# Changing an antibody Fv against a Natrialba DUF7344 domain-containing protein

The target is a DUF7344 domain-containing protein from Natrialba: MDNWEGMFLDSVYDMLSETRCRYVLYHLNEVEETTVKELARVVTRREQDKPDEDNVTISLIHDHLPRLAGVGVIDYERANGTVETTDRFDPARETIERSKRTELEGGSSSTELTENR

The starting Fv, numbered sequentially along each chain: VH: DVQLQESGPSLVKPSQTLSLTCSVTGDSVLKGGWSWIRKFPGNRLEYMGYVDYFGDTVYNPSLKSRISITRDTSKNQYYLDLNSVTTEDTATYYCANLNLRYWGQGTLVTVSA VL: DIVLTQSPATLSVTPGNSVSLSCRASQSVDITLHWYQQKSHESPRLLIKFASKLASGIPSRFSGSGSGTDFTLSINSVETEDFGMYFCQQSDEEPRTFGGGTKLEIK

Predicted structure:
Amino acid sequence: MDNWEGMFLDSVYDMLSETRCRYVLYHLNEVEETTVKELARVVTRREQDKPDEDNVTISLIHDHLPRLAGVGVIDYERANGTVETTDRFDPARETIERSKRTELEGGSSSTELTENR
Amino acid sequence: DVQLQESGPSLVKPSQTLSLTCSVTGDSVLKGGWSWIRKFPGNRLEYMGYVDYFGDTVYNPSLKSRISITRDTSKNQYYLDLNSVTTEDTATYYCANLNLRYWGQGTLVTVSA
Amino acid sequence: DIVLTQSPATLSVTPGNSVSLSCRASQSVDITLHWYQQKSHESPRLLIKFASKLASGIPSRFSGSGSGTDFTLSINSVETEDFGMYFCQQSDEEPRTFGGGTKLEIK
């Protein structure tokens, strides 16, 4: 059995265990390239606690983005604040999408999934 | 490849609601974020707003009381409703994905008595 | 709102020459500025992402530079298919805004 595949999968689940990492990964699954500032807006808008966007930015810069980059799923350029997916993001997409579907169904997902004009 | 196409009326009377549809192919409307942009006579572009993956909307404040962006997953479409239009809302309307990589062809809507 | 001011409004050029188009922001947008081309009867086409990143499928004669408030789109050796409108757009702050455009036309 290829041990690196199991360790990678463990890392993906570790990332998904944290709410801010999930919202970052969900957004990147959509856009593939973004900025710390846009991620902070997305996270701030989504989190129920209504966090201060400046505090979210600090946590993304110093905690969440370095850890996601350490797993290899993103390239994070701190100097210009850009974030983009890597080739290693692709194997994680199915798991990220499954997590997204579960979160929608577990929260207000029935309302969002049945939203019509 | 994602493809987007606008549809709806080309003529709307003042005070009515302008309603447009964007049909999405090549991706699920639930998986992405989706935008509306318009181009006025004279080539001025305005980002009207978007709906994200979670169904949350972000609207241009200049339109906030008049604009609504919604989705229909069964038809794989998303919509623009703009209330109480005036002749100043005459423009070509585009649907696009969140990062503006994929655009519809655009549809001209004229607001005239 | 962040105002993006493009200059010149119209730029006449002979094919084969190089040009530069300016976009100035009313406040810093860091590098979160994008460039689009729109030809007559077509939808906008993404050219440059994040000030300097060439979008997929765009010829290398297009390039972008700048950060903060001053940005430039450069076209090296303009070709006949390059004539049309060029817009900058910022996504640093909501609402997202576009510049007024530069018309590139044959001299």

All structures and binding changes here are computed predictions, not measurements.

## Light-chain E to Q at position 94

Light-chain E94, in CDR-L3, only grazes target R41. In terms of binding the target, Q presumably leaves the binder on par with the baseline, for now the starting design. Q94 finds no lasting partner, and light-chain S91 loses its backbone hydrogen bond to R41. Neither contact seems essential, and the change is dropped.

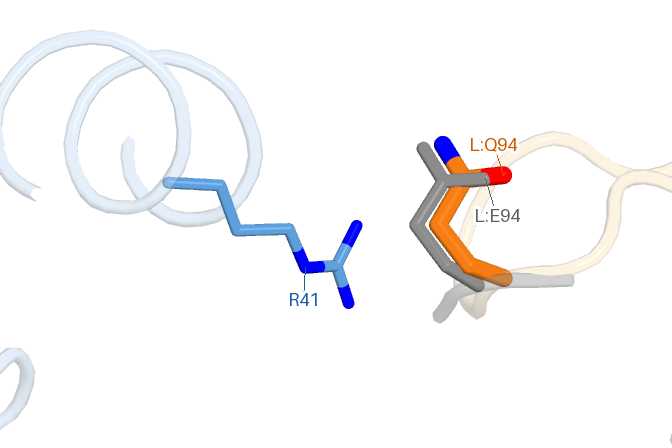
Light-chain E to Q at position 94 near R41, with the old side chain gray, the new one orange and target residues blue. Throughout, dashed lines are the polar contacts of just the one model drawn; the text follows the consensus of the predictions, so the two can differ.

## Light-chain I to S at position 31

Light-chain I31, in CDR-L1, rests against target T82. The mutant gives predicted affinity parity. The small, polar S loses that contact, which apparently contributes little. The baseline stands.

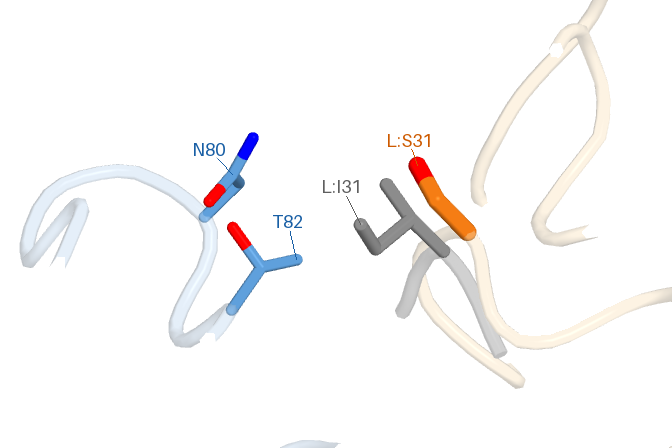
Light-chain I to S at position 31, with target N80 and T82.

## Heavy-chain G to H at position 33 and Y to Q at 50; light-chain R to K at 96

Heavy-chain G33 makes a backbone hydrogen bond to target E30, heavy-chain Y50 hydrogen-bonds to target R45, and light-chain R96 sits near the like-charged target R41. The predicted effect on binding is neutral.

H33 brushes target H27 and V31, Q50 and K96 lack steady partners, and the light-chain S91 bond is lost. However, heavy-chain K31 and G32 now engage E30, and heavy-chain Y53 bonds to H27, so gains may offset losses. No change is kept.

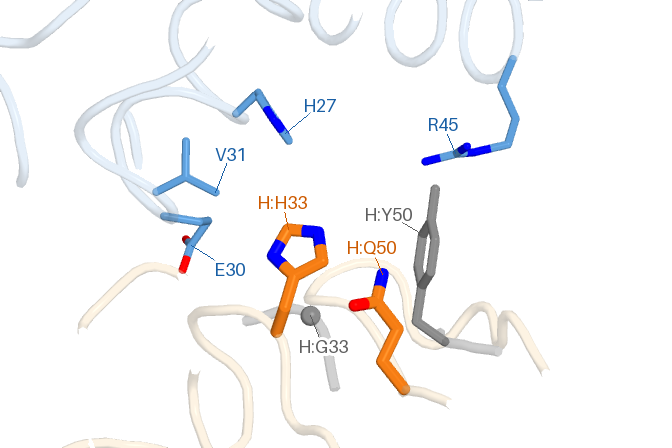
Heavy-chain G to H at position 33 and Y to Q at 50, with target H27, E30, V31 and R45.

## Heavy-chain D to Q at position 56

Heavy-chain D56, in CDR-H2, forms a salt bridge with target R46. Once Q is introduced, the modelled interaction persists at about the same strength. Q56 lies against R45 and R46 and hydrogen-bonds to the R45 backbone, plausibly compensating for the missing charge. The baseline keeps D.

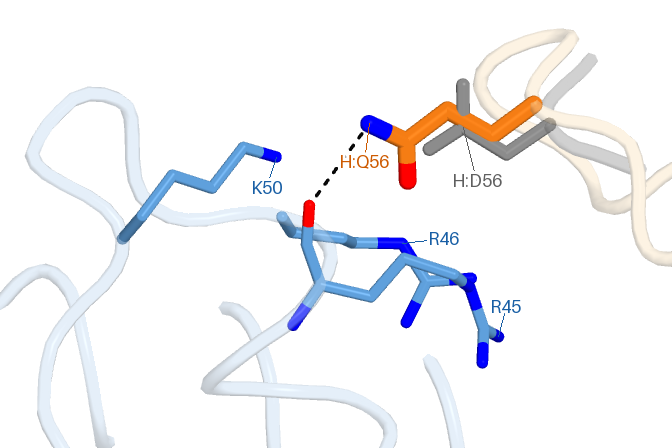
Heavy-chain D to Q at position 56, with target R45, R46 and K50.

## Light-chain I to S at position 31 and F to Q at 50

Light-chain I31 touches target T82, while light-chain F50, in CDR-L2, covers the target strand at E33, T34 and T35. Together these changes presumably make the binder far inferior to the baseline, and both are discarded.

No reliable bound arrangement emerges. Since S31 alone is tolerated, suspicion falls on Q50 or the combination. A flexible amide probably cannot replace a broad ring lying across a strand.

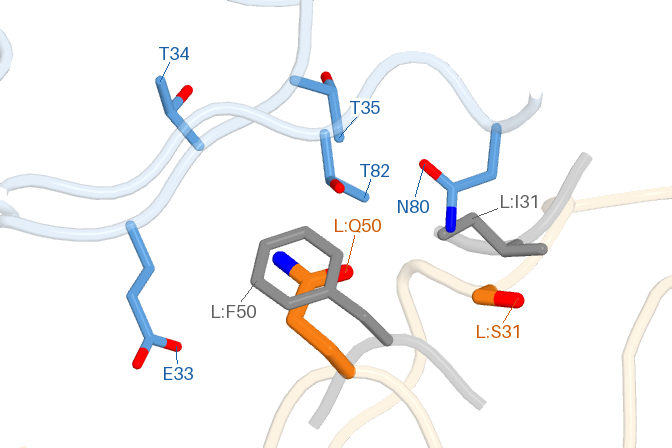
Light-chain F to Q at position 50 and I to S at 31, with target E33, T34, T35, N80 and T82.

## Heavy-chain K to R at position 31; light-chain R to K at 96

Heavy-chain K31, in CDR-H1, skims target E30, E97 and K100, and light-chain R96 lies near target R41. The mutant brings a predicted affinity gain and becomes the baseline.

R31 leans against E97, forms a salt bridge with it and makes a backbone hydrogen bond to K100. K96 has no steady contact, removing a close pairing of positive charges, and heavy-chain D81 gains a salt bridge to target R117. Added attraction and reduced repulsion could both help; neither change is tested alone.

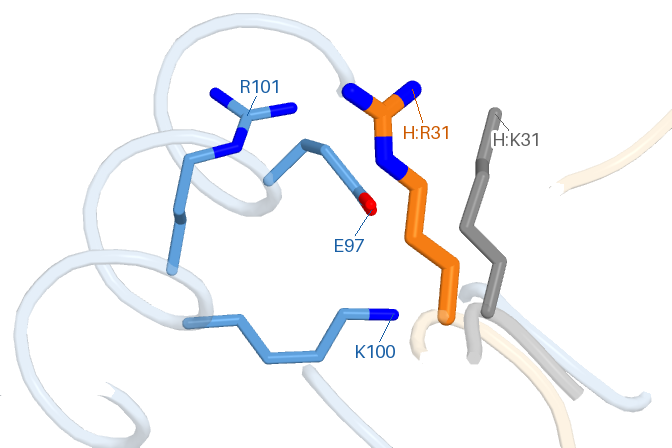
Heavy-chain K to R at position 31, with target E97, K100 and R101.

## Light-chain D to R at position 92

Light-chain D92, in CDR-L3, nestles against target K37 in a salt bridge and makes a backbone hydrogen bond to target R41. The predicted effect of R on binding is detrimental. R92 puts positive charge beside K37 and R41, and light-chain E93 also loses its bridge to K37. Attraction has probably become repulsion, and D stays.

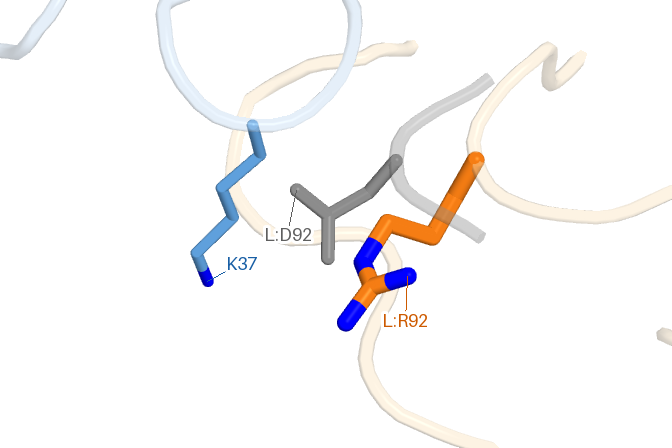
Light-chain D to R at position 92, with target K37.

## Heavy-chain G to P at position 32 and D to S at 56; light-chain D to E at 92

Heavy-chain G32 grazes target E30, heavy-chain D56 pairs with target R46, and light-chain D92 holds target K37 and R41. Once these changes are introduced, the modelled interaction weakens, so the baseline stands.

E92 preserves the old contacts and P32 still grazes E30, but S56 abandons R46. The binder shifts, and the heavy chain loses its contacts with target R117 and that of its L98 with E30. A stiffened loop or the missing bridge may be responsible, though neither is isolated.

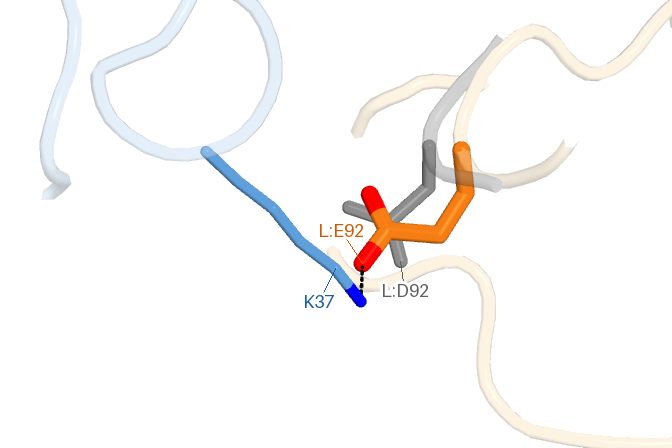
Light-chain D to E at position 92, with target K37.

## Light-chain S to T at position 91

Light-chain S91, in CDR-L3, makes a backbone hydrogen bond to target R41. T presumably leaves binding level with the baseline. The branched T91 only brushes R41, again suggesting that this bond is dispensable. S is retained.

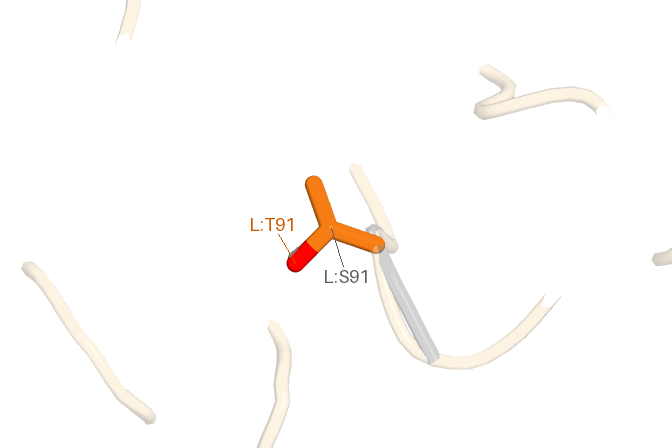
Light-chain S to T at position 91, with no target residue close enough to draw.

## Heavy-chain L to G at position 30; light-chain I to V at 31

Heavy-chain L30, in CDR-H1, touches target L104, and light-chain I31 now rests against target N80. The result is predicted affinity parity. G30 gives up the hydrophobic contact, apparently at little cost, while the shorter V31 still reaches N80. The baseline is unchanged.

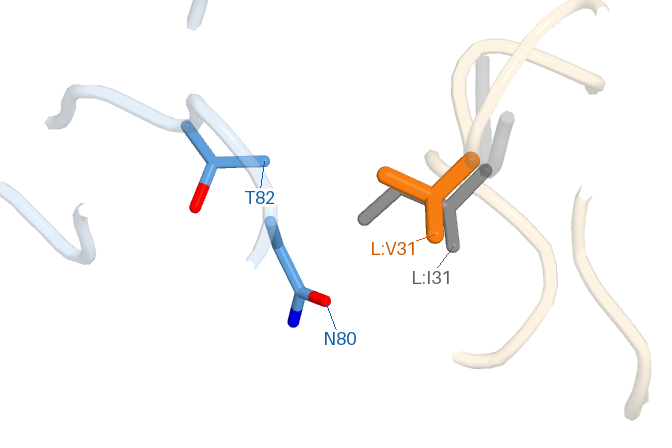
Light-chain I to V at position 31, with target N80 and T82.

## Heavy-chain L to G at position 30; light-chain D to S at 30 and I to V at 31

The same pair, at the contacts with target L104 and N80, is joined by a change at light-chain D30, which has no steady partner. The predicted effect on binding is favorable, and all three changes enter the baseline.

G30 and V31 behave as before, S30 lightly meets N80, and heavy-chain F54 gains contact with target K100. Comparison with the previous mutant points to S30, at least in this combination. Shedding a negative charge near the acidic target strands might help, but the contacts offer no clear explanation.

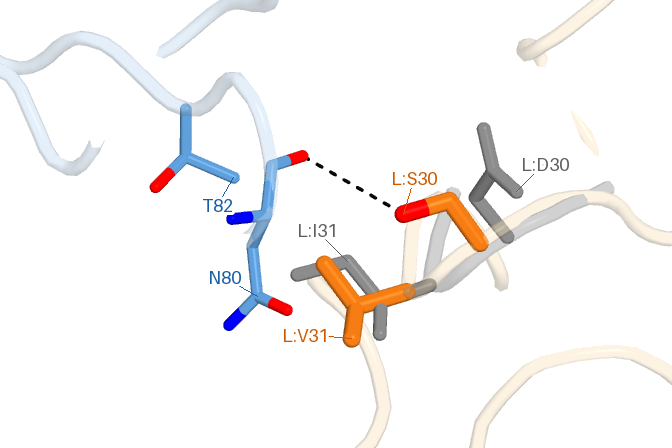
Light-chain I to V at position 31 and D to S at 30, with target N80 and T82.

## Heavy-chain Y to V at position 53

Heavy-chain Y53, in CDR-H2, lies against target Y26, H27 and E30 and hydrogen-bonds to H27. Once V is introduced, the modelled interaction strengthens, making this mutant the baseline.

V53 gives up H27, keeps Y26 and E30, and touches target K100. Both V53 and heavy-chain G30 make backbone hydrogen bonds to K100, while heavy-chain F54 trades K100 for target V42. The smaller side chain may let the loops settle against the helices, outweighing a lost bridge between heavy-chain D52 and target R46.

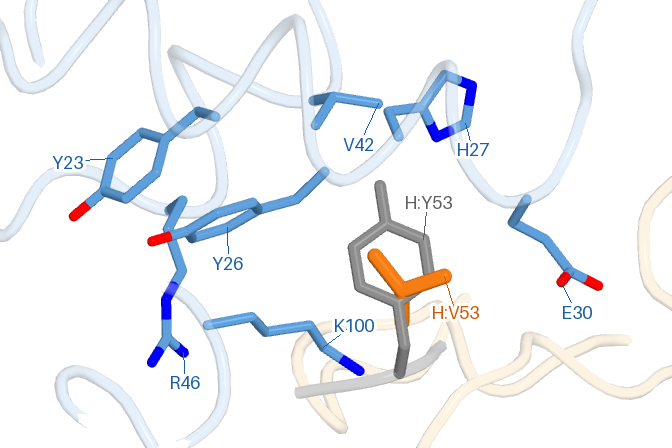
Heavy-chain Y to V at position 53, with target Y23, Y26, H27, E30, V42, R46 and K100.

## Heavy-chain D to T at position 52

Heavy-chain D52, in CDR-H2, forms a salt bridge with target R45. T presumably makes the binder inferior to the baseline in binding. Uncharged T52 hardly reaches R45, and neighboring V53 loses its bond to target K100. The carboxylate likely both anchors R45 and positions the loop, so D stays.

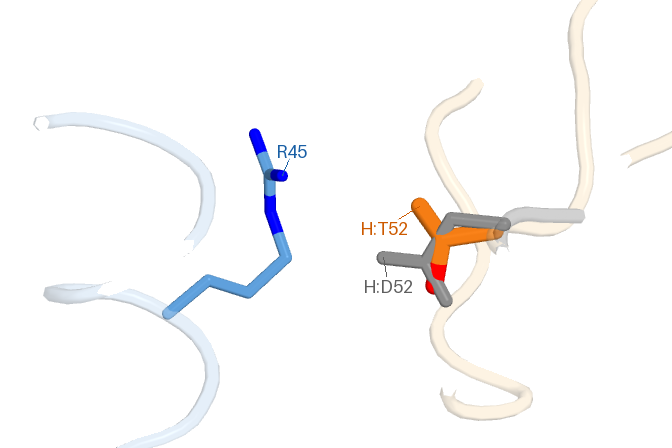
Heavy-chain D to T at position 52, with target R45.

## Heavy-chain G to S at position 30

Heavy-chain G30 makes a backbone hydrogen bond to target K100. The mutant shows predicted affinity parity. S30 keeps the bond, as suits a contact that needs no side chain. The baseline retains G.

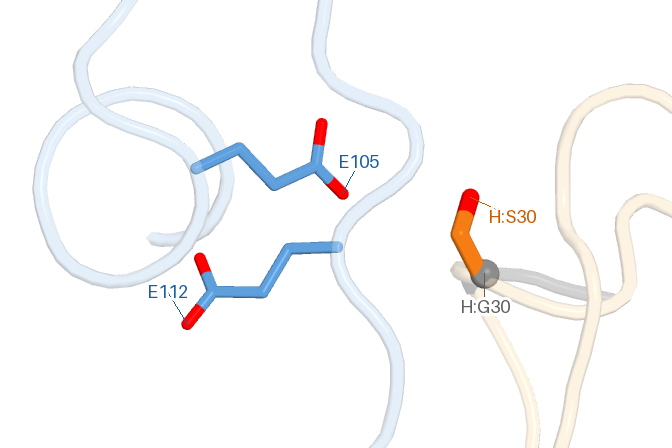
Heavy-chain G to S at position 30, with target E105 and E112.

## Heavy-chain G to S at position 30, Y to R at 50 and F to I at 54

Heavy-chain G30 bonds to target K100, Y50 now only skims target R45, and F54 sits among target Y23, Y26, V42, R46 and L104. The predicted effect on binding is detrimental, and nothing is kept.

R50 bridges to target E38 but brings positive charge near R45. I54 loses V42, and the backbone bonds from heavy-chain positions 30, 33 and 53 disappear. As S30 alone is neutral, repulsion at 50 or poorer filling at 54 seems the likelier cause.

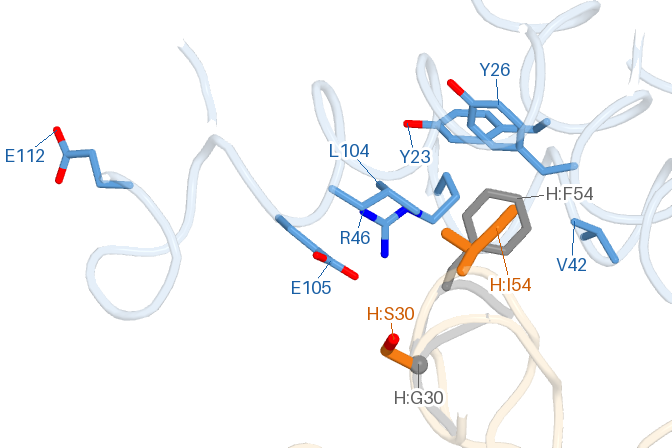
Heavy-chain F to I at position 54 and G to S at 30, with target Y23, Y26, V42, R46, L104, E105 and E112.

## Heavy-chain Y to R at position 50 and F to R at 54; light-chain D to N at 92

Heavy-chain Y50 borders target R45, heavy-chain F54 fills the largely hydrophobic patch around target Y26, and light-chain D92 pairs with target K37. Once these changes are introduced, the modelled interaction weakens sharply, and the baseline stands.

No trustworthy complex is predicted. Each change makes the binder more positive opposite basic residues, and R54 also removes a well-seated ring. Any of these could contribute.

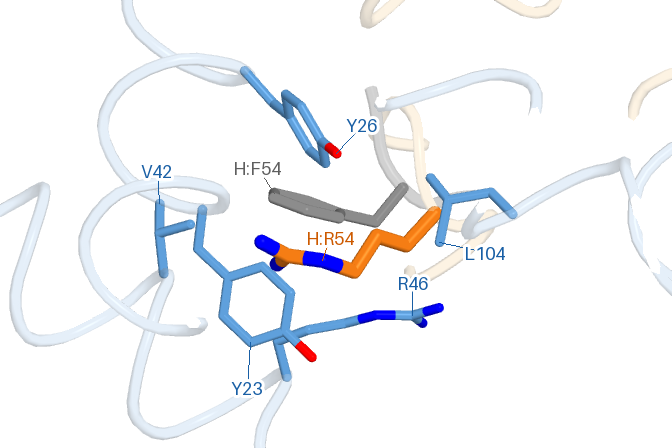
Heavy-chain F to R at position 54, with the mutant laid onto the earlier design's pose beside target Y23, Y26, V42, R46 and L104.

## Heavy-chain F to P at position 54; light-chain F to A at 50

Heavy-chain F54 occupies that same patch, and light-chain F50 covers target E33 and T34. These changes presumably leave binding far below the baseline, and neither is kept.

The binder moves: P54 has no steady contact, A50 scarcely reaches E33, and heavy-chain V53 leaves target Y26. New polar contacts with target R45 and R46 apparently cannot compensate. Losing both rings is the likely cause, though proline may also distort CDR-H2.

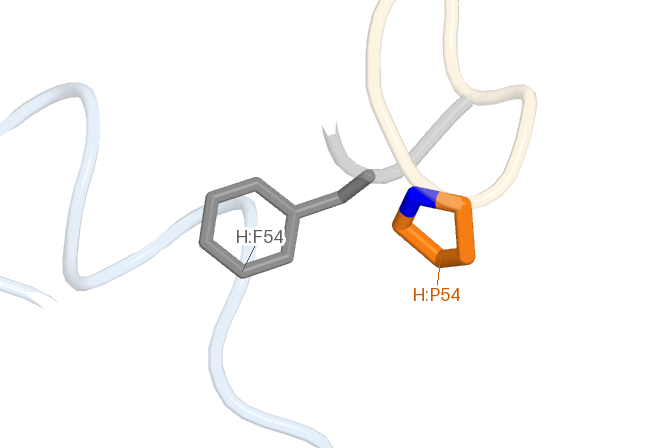
Heavy-chain F to P at position 54, with the old binder laid onto the new pose and no target residue close enough to draw.

## Light-chain E to D at position 93

Light-chain E93, in CDR-L3, forms a salt bridge with target K37. The mutant yields predicted affinity parity. The shorter D93 only brushes K37 and R41, suggesting that this bridge is secondary. The baseline keeps E.

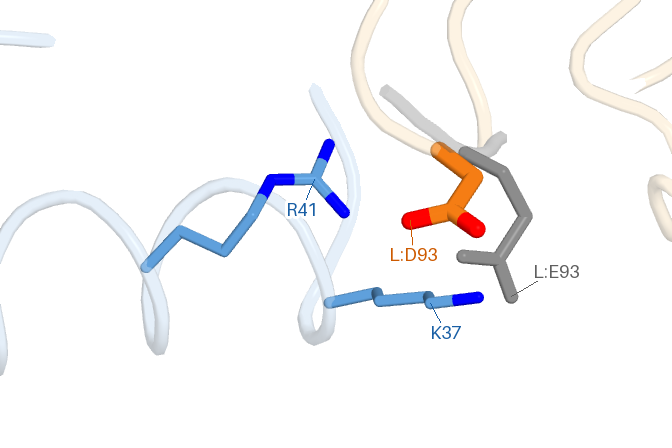
Light-chain E to D at position 93, with target K37 and R41.

## What this target wants from a binder

The best design carries heavy-chain G30, R31 and V53 with light-chain S30, V31 and K96, and is predicted to bind far better than the starting Fv.

Its sequence: VH: DVQLQESGPSLVKPSQTLSLTCSVTGDSVGRGGWSWIRKFPGNRLEYMGYVDVFGDTVYNPSLKSRISITRDTSKNQYYLDLNSVTTEDTATYYCANLNLRYWGQGTLVTVSA VL: DIVLTQSPATLSVTPGNSVSLSCRASQSVSVTLHWYQQKSHESPRLLIKFASKLASGIPSRFSGSGSGTDFTLSINSVETEDFGMYFCQQSDEEPKTFGGGTKLEIK

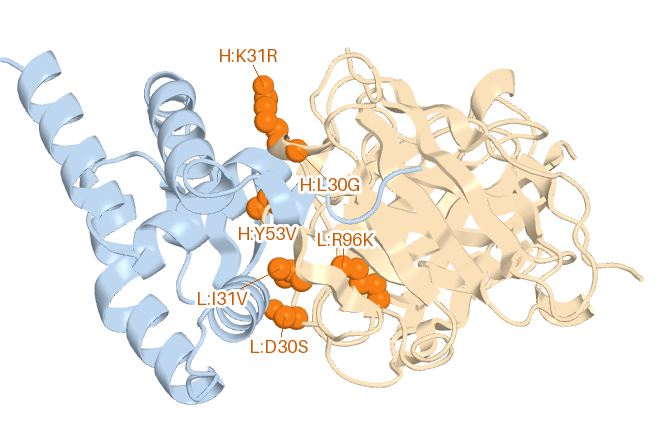
The final complex, with the target pale blue, the binder pale orange and side chains that differ from the start as orange spheres.

The predictions favor acidic side chains facing the target's basic helix, especially heavy-chain D52 opposite R45 and light-chain D92 opposite K37. The bridges from heavy-chain D56 and light-chain E93 are more negotiable. Positive charge appears to belong opposite target acids: heavy-chain R31 meets E97, while light-chain K49 and K53, both untested, meet E33 and E84.

They also favor keeping heavy-chain F54 in the patch around target Y23, Y26 and L104, and light-chain F50 across target E33 and T34. Every mutant replacing either ring is predicted to bind worse, although always alongside other changes. Heavy-chain position 53 prefers compact V to Y, and small residues suit position 30, with both backbones bonding to target K100.

Light-chain positions 31, 91 and 94 tolerate the modest changes tried. On these predictions, avoid stripping away the two rings, neutralizing heavy-chain D52, or placing positive charge near target K37, R41, R45 and R46.